# Changing a minibinder against a Bacillota peptidase domain

The target is a peptidase S24/S26A/S26B/S26C domain-containing protein from Bacillota.

Target sequence: MLADYLGVTTSELLGEASGSSSAGIRIPVLGTIPAGIPLEAIEDILDWEEIPAAWGSGDRQYFGLRVRGDSMYPRYLEGDTVILRKETTCESGDDCAVLVNGDAATLKQVMIRGDGSLELRPTNPAYPPRIYSPAEIESFPVQIIGVVVELRRKIK

Starting binder sequence: SKEQIRLFREALEKGELGRAIGIGNLQVNKYKRDPSLITEDVLEMFIEFINGLREYAKRASPKERKRIEKVVDYREKFIEEIKEILLEQELSQ

Predicted complex (target, then binder):
Amino acid sequence: MLADYLGVTTSELLGEASGSSSAGIRIPVLGTIPAGIPLEAIEDILDWEEIPAAWGSGDRQYFGLRVRGDSMYPRYLEGDTVILRKETTCESGDDCAVLVNGDAATLKQVMIRGDGSLELRPTNPAYPPRIYSPAEIESFPVQIIGVVVELRRKIK
Amino acid sequence: SKEQIRLFREALEKGELGRAIGIGNLQVNKYKRDPSLITEDVLEMFIEFINGLREYAKRASPKERKRIEKVVDYREKFIEEIKEILLEQELSQ
């Protein structure tokens, strides 16, 4: 019986408070996100996660991404799942899924500079940041496809 | 528009299919965000993007060809949206 006391997360509490008894919505956890394919058409689905139904209000869309590699250590570990809100812009300092130069999407902290340049920062200090001028944003190109809103990590 | 076509063609000449697709996708996002910026030149730009991808597909691998087919399908749908917007602009004169 008392497993209920141990199983309640902040997300579950928020969902119950906002959604009464409704089930959440399921979103796909994507592996590789290639450039130019709509998120809805991506076939590399590794898992499914549930988010509160209230998150979908206002036509907001979400997807999950499995973290690979260590460029975002220690904030994100390989095997983590991040939940992202689908966005084409962000606030400076947000962690984002980004497409650069036609390569598959990666996670970076995005800093927006006063001249419109974007600085893409791995959170692991062993990896250098890269700054893209407004011209480079157009020519590589550099595209934001989502903003990280939640980290899910299985400990046991 | 002419600069984006040049960047797109340069990417295809270098065999950088992902970059060429990304250049086009960046433009889709721009004009979806602000459709008031759509002009006849924008329509021509997207037609050039589709034509370039189809020409590249003739020499592409089966995997690349499959990717191009999906992208072109989505771009053709957007071109039809552009045509409708241009017609509405003309009729509201």

Every structure and outcome here is a computed prediction, and none has been measured.

## Round 1: L26A

What happens when L26, on binder helix 2, shrinks to alanine? The design ranks far worse than the start. Leucine rests against the target's E138 and Q143, while the alanine variant cannot be placed confidently, suggesting that a methyl group is too small here.

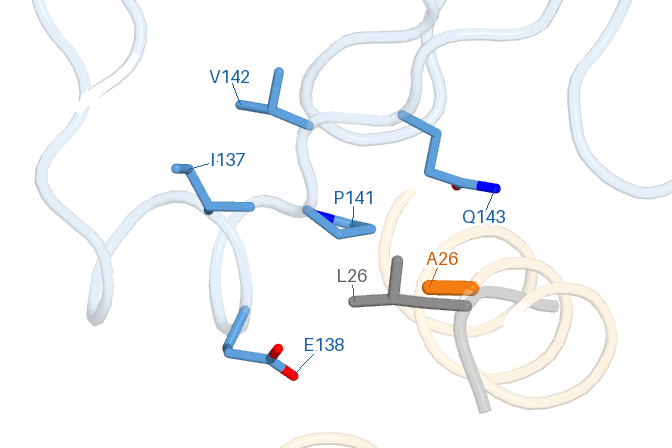
L26A near target E138 and Q143, with the old side chain gray, the new one orange and target residues blue. Here and below, any dashes link polar atoms that lie close in one sampled model; the discussion ignores those that don't recur across predictions.

## Round 2: L7F

How does phenylalanine fare at position 7 on binder helix 1? It is predicted to be neutral, and leucine stays. The ring keeps leucine's contact with target S139 and also reaches E138, to no evident advantage.

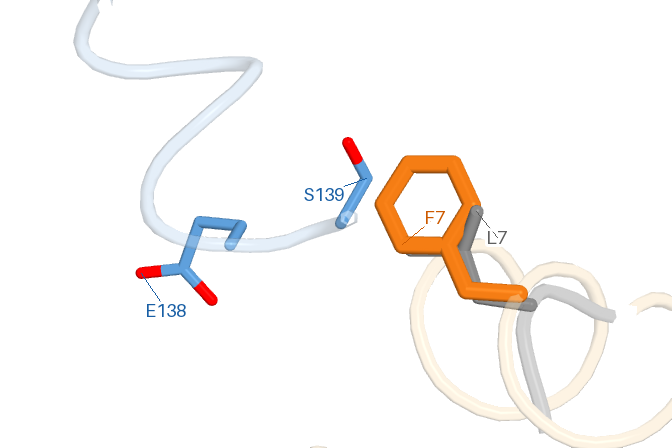
L7F beside target E138 and S139.

## Round 3: R19V

What if valine replaces R19 on binder helix 2? Predicted affinity is lower. Arginine lies against target N101 and F140 and hydrogen-bonds to the S139 backbone. Valine yields no reliable pose, perhaps because its short side chain cannot donate that bond.

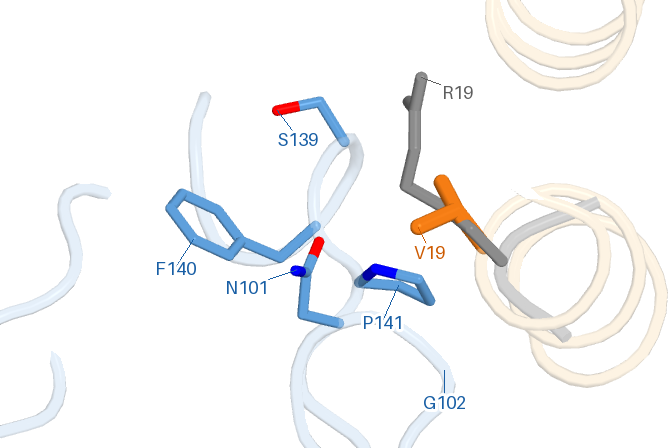
R19V with target N101, S139 and F140.

## Round 4: L26E

What does glutamate do at binder position 26? It is predicted to be strongly deleterious. Leucine's packing against target E138 and Q143 gives way to an uncertain pose. A carboxylate is costly to bury and may repel E138.

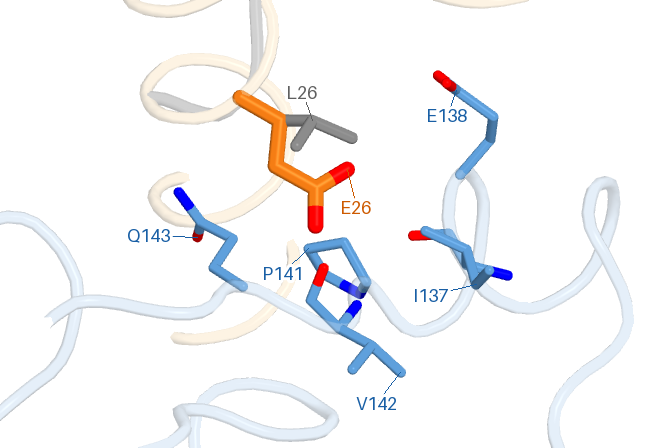
L26E, laid onto the earlier pose, near target E138 and Q143.

## Round 5: G18E

What if G18, on binder helix 2, becomes glutamate? The variant ranks lower. Glycine only grazes G102 in a target loop. Glutamate packs against it, but binder R19 loses contact with target N101, which may outweigh the gain.

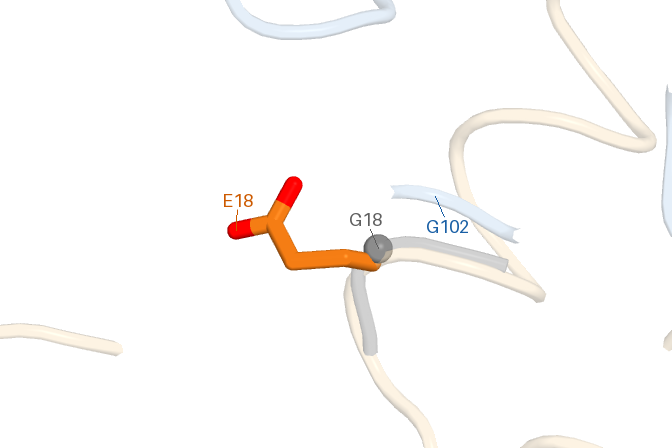
G18E next to target G102.

## Round 6: G18K

How does lysine fare in the same place? It ranks better, giving the best design so far. Lysine also packs against target G102, without costing binder R19 its contact. A positive charge may suit the nearby target D103 better than a negative one, although no salt bridge is seen.

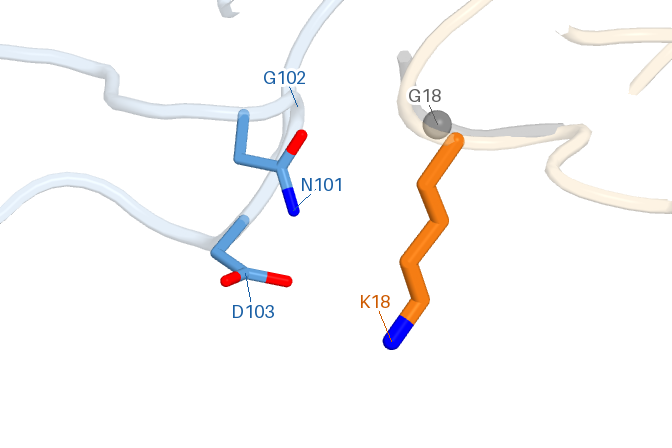
G18K with target N101, G102 and D103.

## Round 7: R75Y

With K18 kept, what follows from tyrosine at position 75 on binder helix 4? Predicted affinity is much lower. Arginine brushes target G36, while tyrosine makes no lasting contact. Binder I21 slips from target A35 to G36, and binder N25 loses target G36 and Q143, so the damage may be indirect.

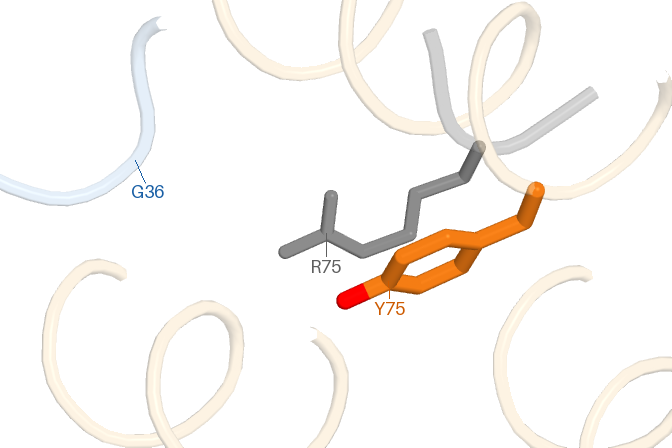
R75Y near target G36.

## Round 8: R67V

What if R67, also on binder helix 4, becomes valine? The design ranks worse. Arginine hydrogen-bonds to the backbone of target A35, whereas valine scarcely reaches G36. Binder I21 and N25 are disturbed as in round 7, suggesting that the bond helps seat the binder on this loop.

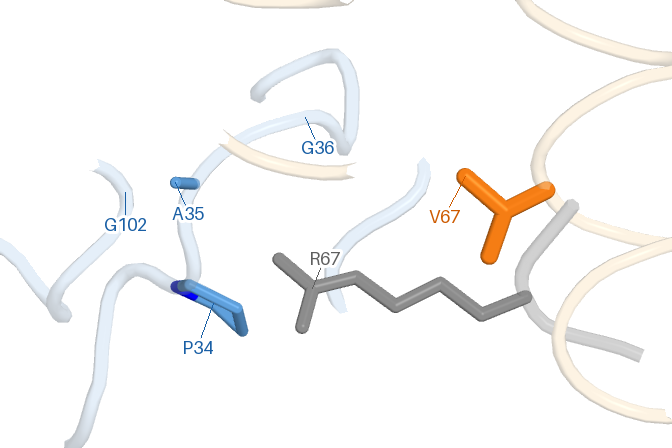
R67V with target P34, A35 and G36.

## Round 9: Q4L and R67D

How do leucine at position 4 on binder helix 1 and aspartate at 67 fare together? The pair is predicted to be deleterious. L4 gives up glutamine's hydrogen bond to target E138 and hardly touches it, while D67 trades the bond to target A35 for packing on I37.

The pose shifts, again disturbing binder I21 and N25. Binder R19 gains a bond to the target's F140 backbone, and binder L26 reaches target I137, apparently without compensating. Neither change can be blamed alone.

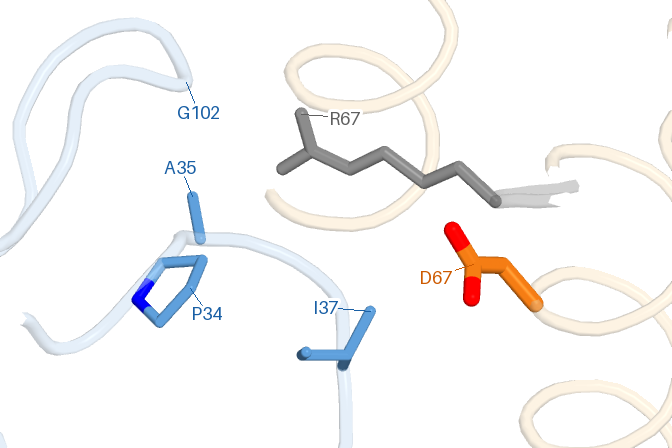
R67D with target P34, A35 and I37.

## Round 10: V71Y

What does tyrosine do in place of V71 on binder helix 4? It ranks far lower. Valine sits against target G36, and tyrosine leaves no dependable pose. The ring probably crowds the loop.

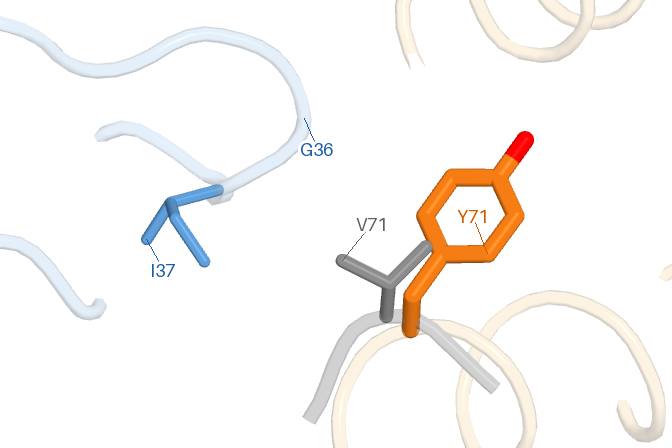
V71Y beside target G36 and I37.

## Round 11: N25S

What if N25, on binder helix 2, is shortened to serine? Predicted affinity is much higher, and S25 joins K18 in the best design so far. Asparagine packs against target G36 and hydrogen-bonds to Q143, while serine only skims both. These contacts do not explain the gain, though a smaller residue may fit more easily.

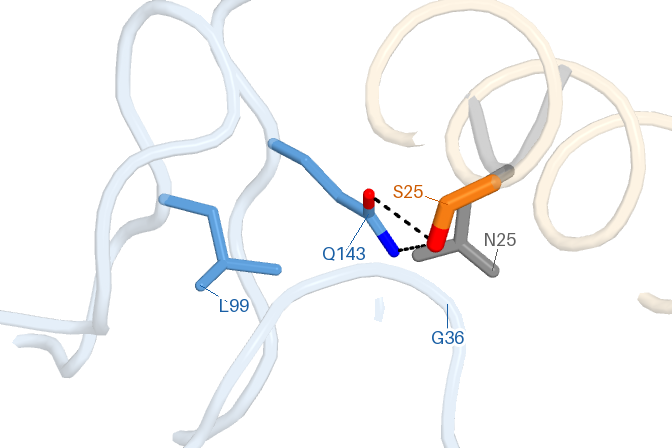
N25S with target G36, L99 and Q143.

## Round 12: L7I

How does isoleucine compare with leucine at binder position 7? It ranks about the same and is not kept. Both rest on target S139. Together with L7F, this suggests tolerance of different hydrophobic shapes.

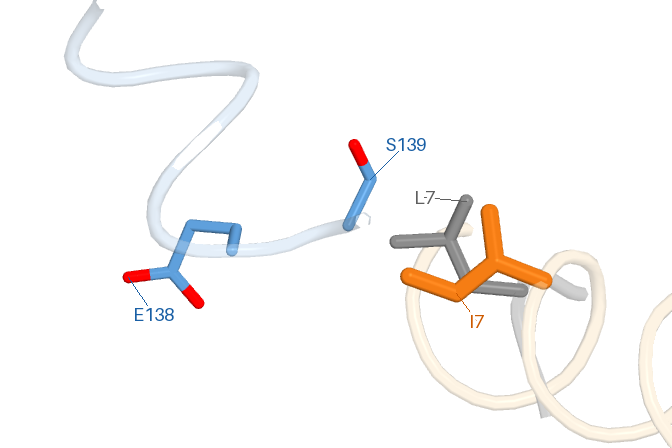
L7I beside target E138 and S139.

## Round 13: I21A

What comes of trimming I21, on binder helix 2, to alanine? The design ranks lower. Isoleucine packs against target A35, whereas alanine just brushes A35 and G36. Binder L26 also loses target P141, although binder R19 gains the bond to target F140. Nonpolar bulk appears useful here.

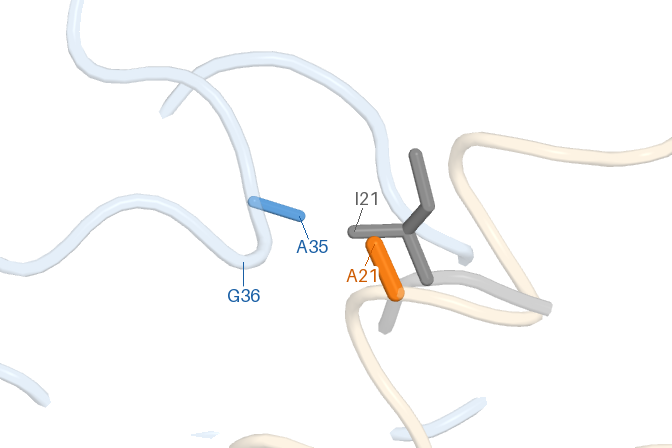
I21A near target A35 and G36.

## Round 14: I23M

What if methionine replaces I23 on binder helix 2? Predicted affinity is lower. Both side chains lie against target P141, and binder R19 adds its bond to target F140, so the contacts leave the drop unexplained. The stiffer, branched isoleucine may match the proline ring better.

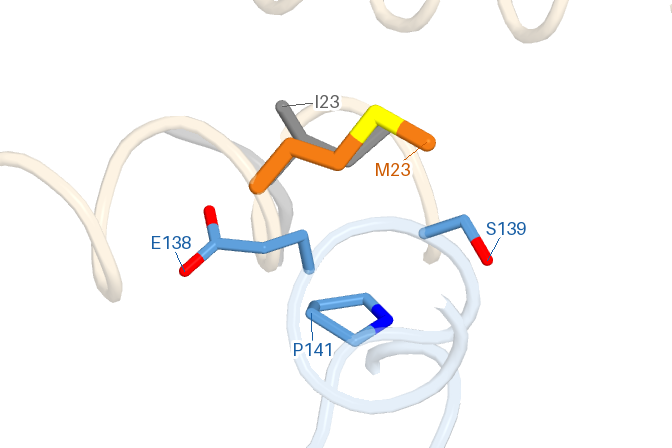
I23M with target E138, S139 and P141.

## Round 15: Q27Y

How does tyrosine fare in place of Q27 on binder helix 2? It ranks worse. Either residue hydrogen-bonds to target E138, but with tyrosine, binder R33 loses contact with target T89. Accommodating the ring may nudge the helix.

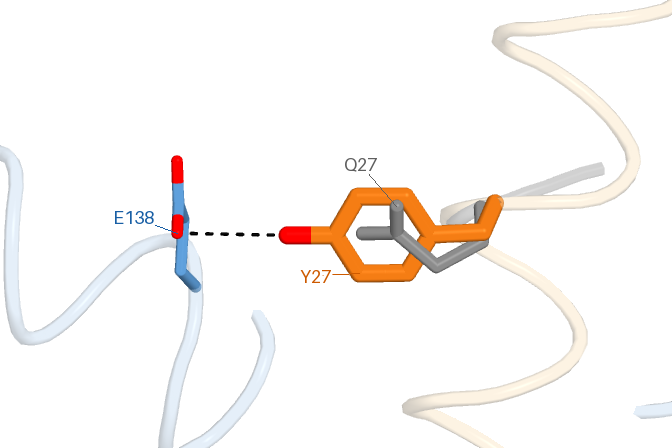
Q27Y beside target E138.

## Round 16: R19W

What does tryptophan do at binder position 19? The change is predicted to be strongly deleterious. Arginine engages target N101, F140 and the S139 backbone, whereas this variant has no clear placement. With both valine and tryptophan faring poorly, the site seems to favor a slender chain with a polar tip.

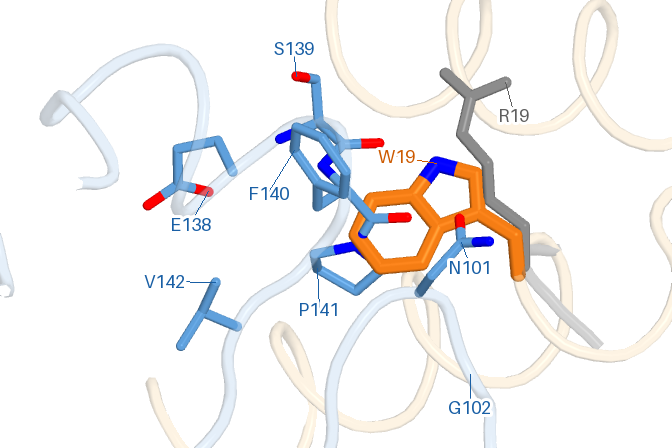
R19W, laid onto the earlier pose, with target N101, S139 and F140.

## Round 17: R67Y and F78D

What happens when binder helix 4 takes tyrosine at 67 and aspartate at 78? The pair ranks higher than the best design so far, and both changes are kept. Y67 preserves arginine's bond to the target's A35 backbone and adds packing against P34 and I37. Position 78 has no stable target contact before or after.

Binder R19 and R75 gain bonds to the backbones of target F140 and G36, respectively. Meanwhile binder L26, R33 and V71 lose their respective packing on target P141, T89 and G36. Tyrosine's ring and hydroxyl plausibly suit this nonpolar loop, but neither change is tested alone, so the credit cannot be divided.

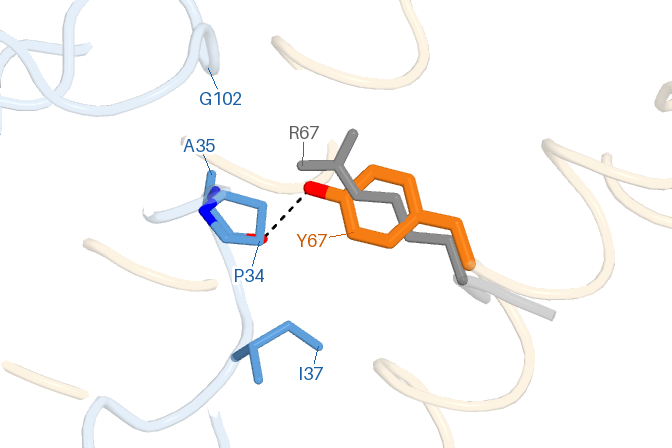
R67Y with target P34, A35 and I37.

## Round 18: I23A

What if binder I23 now becomes alanine? The variant ranks worse, so isoleucine stays. Packing on target P141 dwindles to a faint touch. Binder L26 picks up P141 but loses its backbone bond to target Q143, and binder R19 loses its bond to target F140. With I23M, this suggests that both size and shape matter.

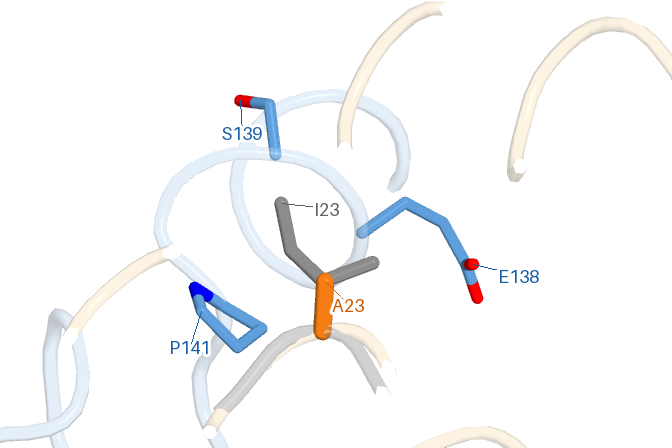
I23A with target E138, S139 and P141.

## The final design: G18K, N25S, R67Y and F78D

The best design overall comes from round 17. It ranks far better than the start and has a confidently predicted interface.

Final binder sequence: SKEQIRLFREALEKGELKRAIGIGSLQVNKYKRDPSLITEDVLEMFIEFINGLREYAKRASPKERKYIEKVVDYREKDIEEIKEILLEQELSQ

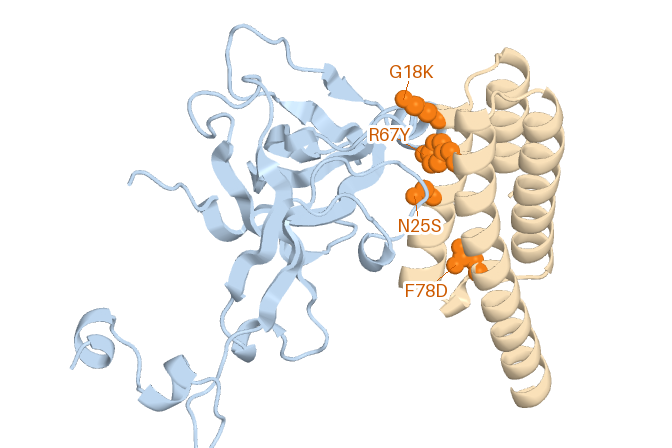
The final complex, with the target pale blue, the binder pale orange and side chains that differ from the start as orange spheres.

## What this target wants from a binder

On binder helix 2, the predictions favor branched hydrophobic residues: I21 on target A35, I23 on target P141, and L26 on target E138 and Q143. Around them, they favor arginine at 19 to bond to the target's S139 and F140 backbones, lysine at 18 against target G102, and glutamine at 27 for target E138. Position 25 does much better with a small serine, which hydrogen-bonds to target Q143 in the final model.

On binder helix 4, they favor hydrogen-bond donors for the target's loop backbone, with Y67 (tested only alongside D78) reaching A35 and R75 reaching G36. Binder K70 forms a salt bridge with target E43, and binder Y74 covers target P38 and A41, though neither is varied.

The predictions tolerate other hydrophobic residues at binder position 7. They disfavor alanine at 21, 23 or 26, methionine at 23, glutamate at 18 or 26, valine at 19 or 67, and large aromatic rings at 19, 27, 71 or 75.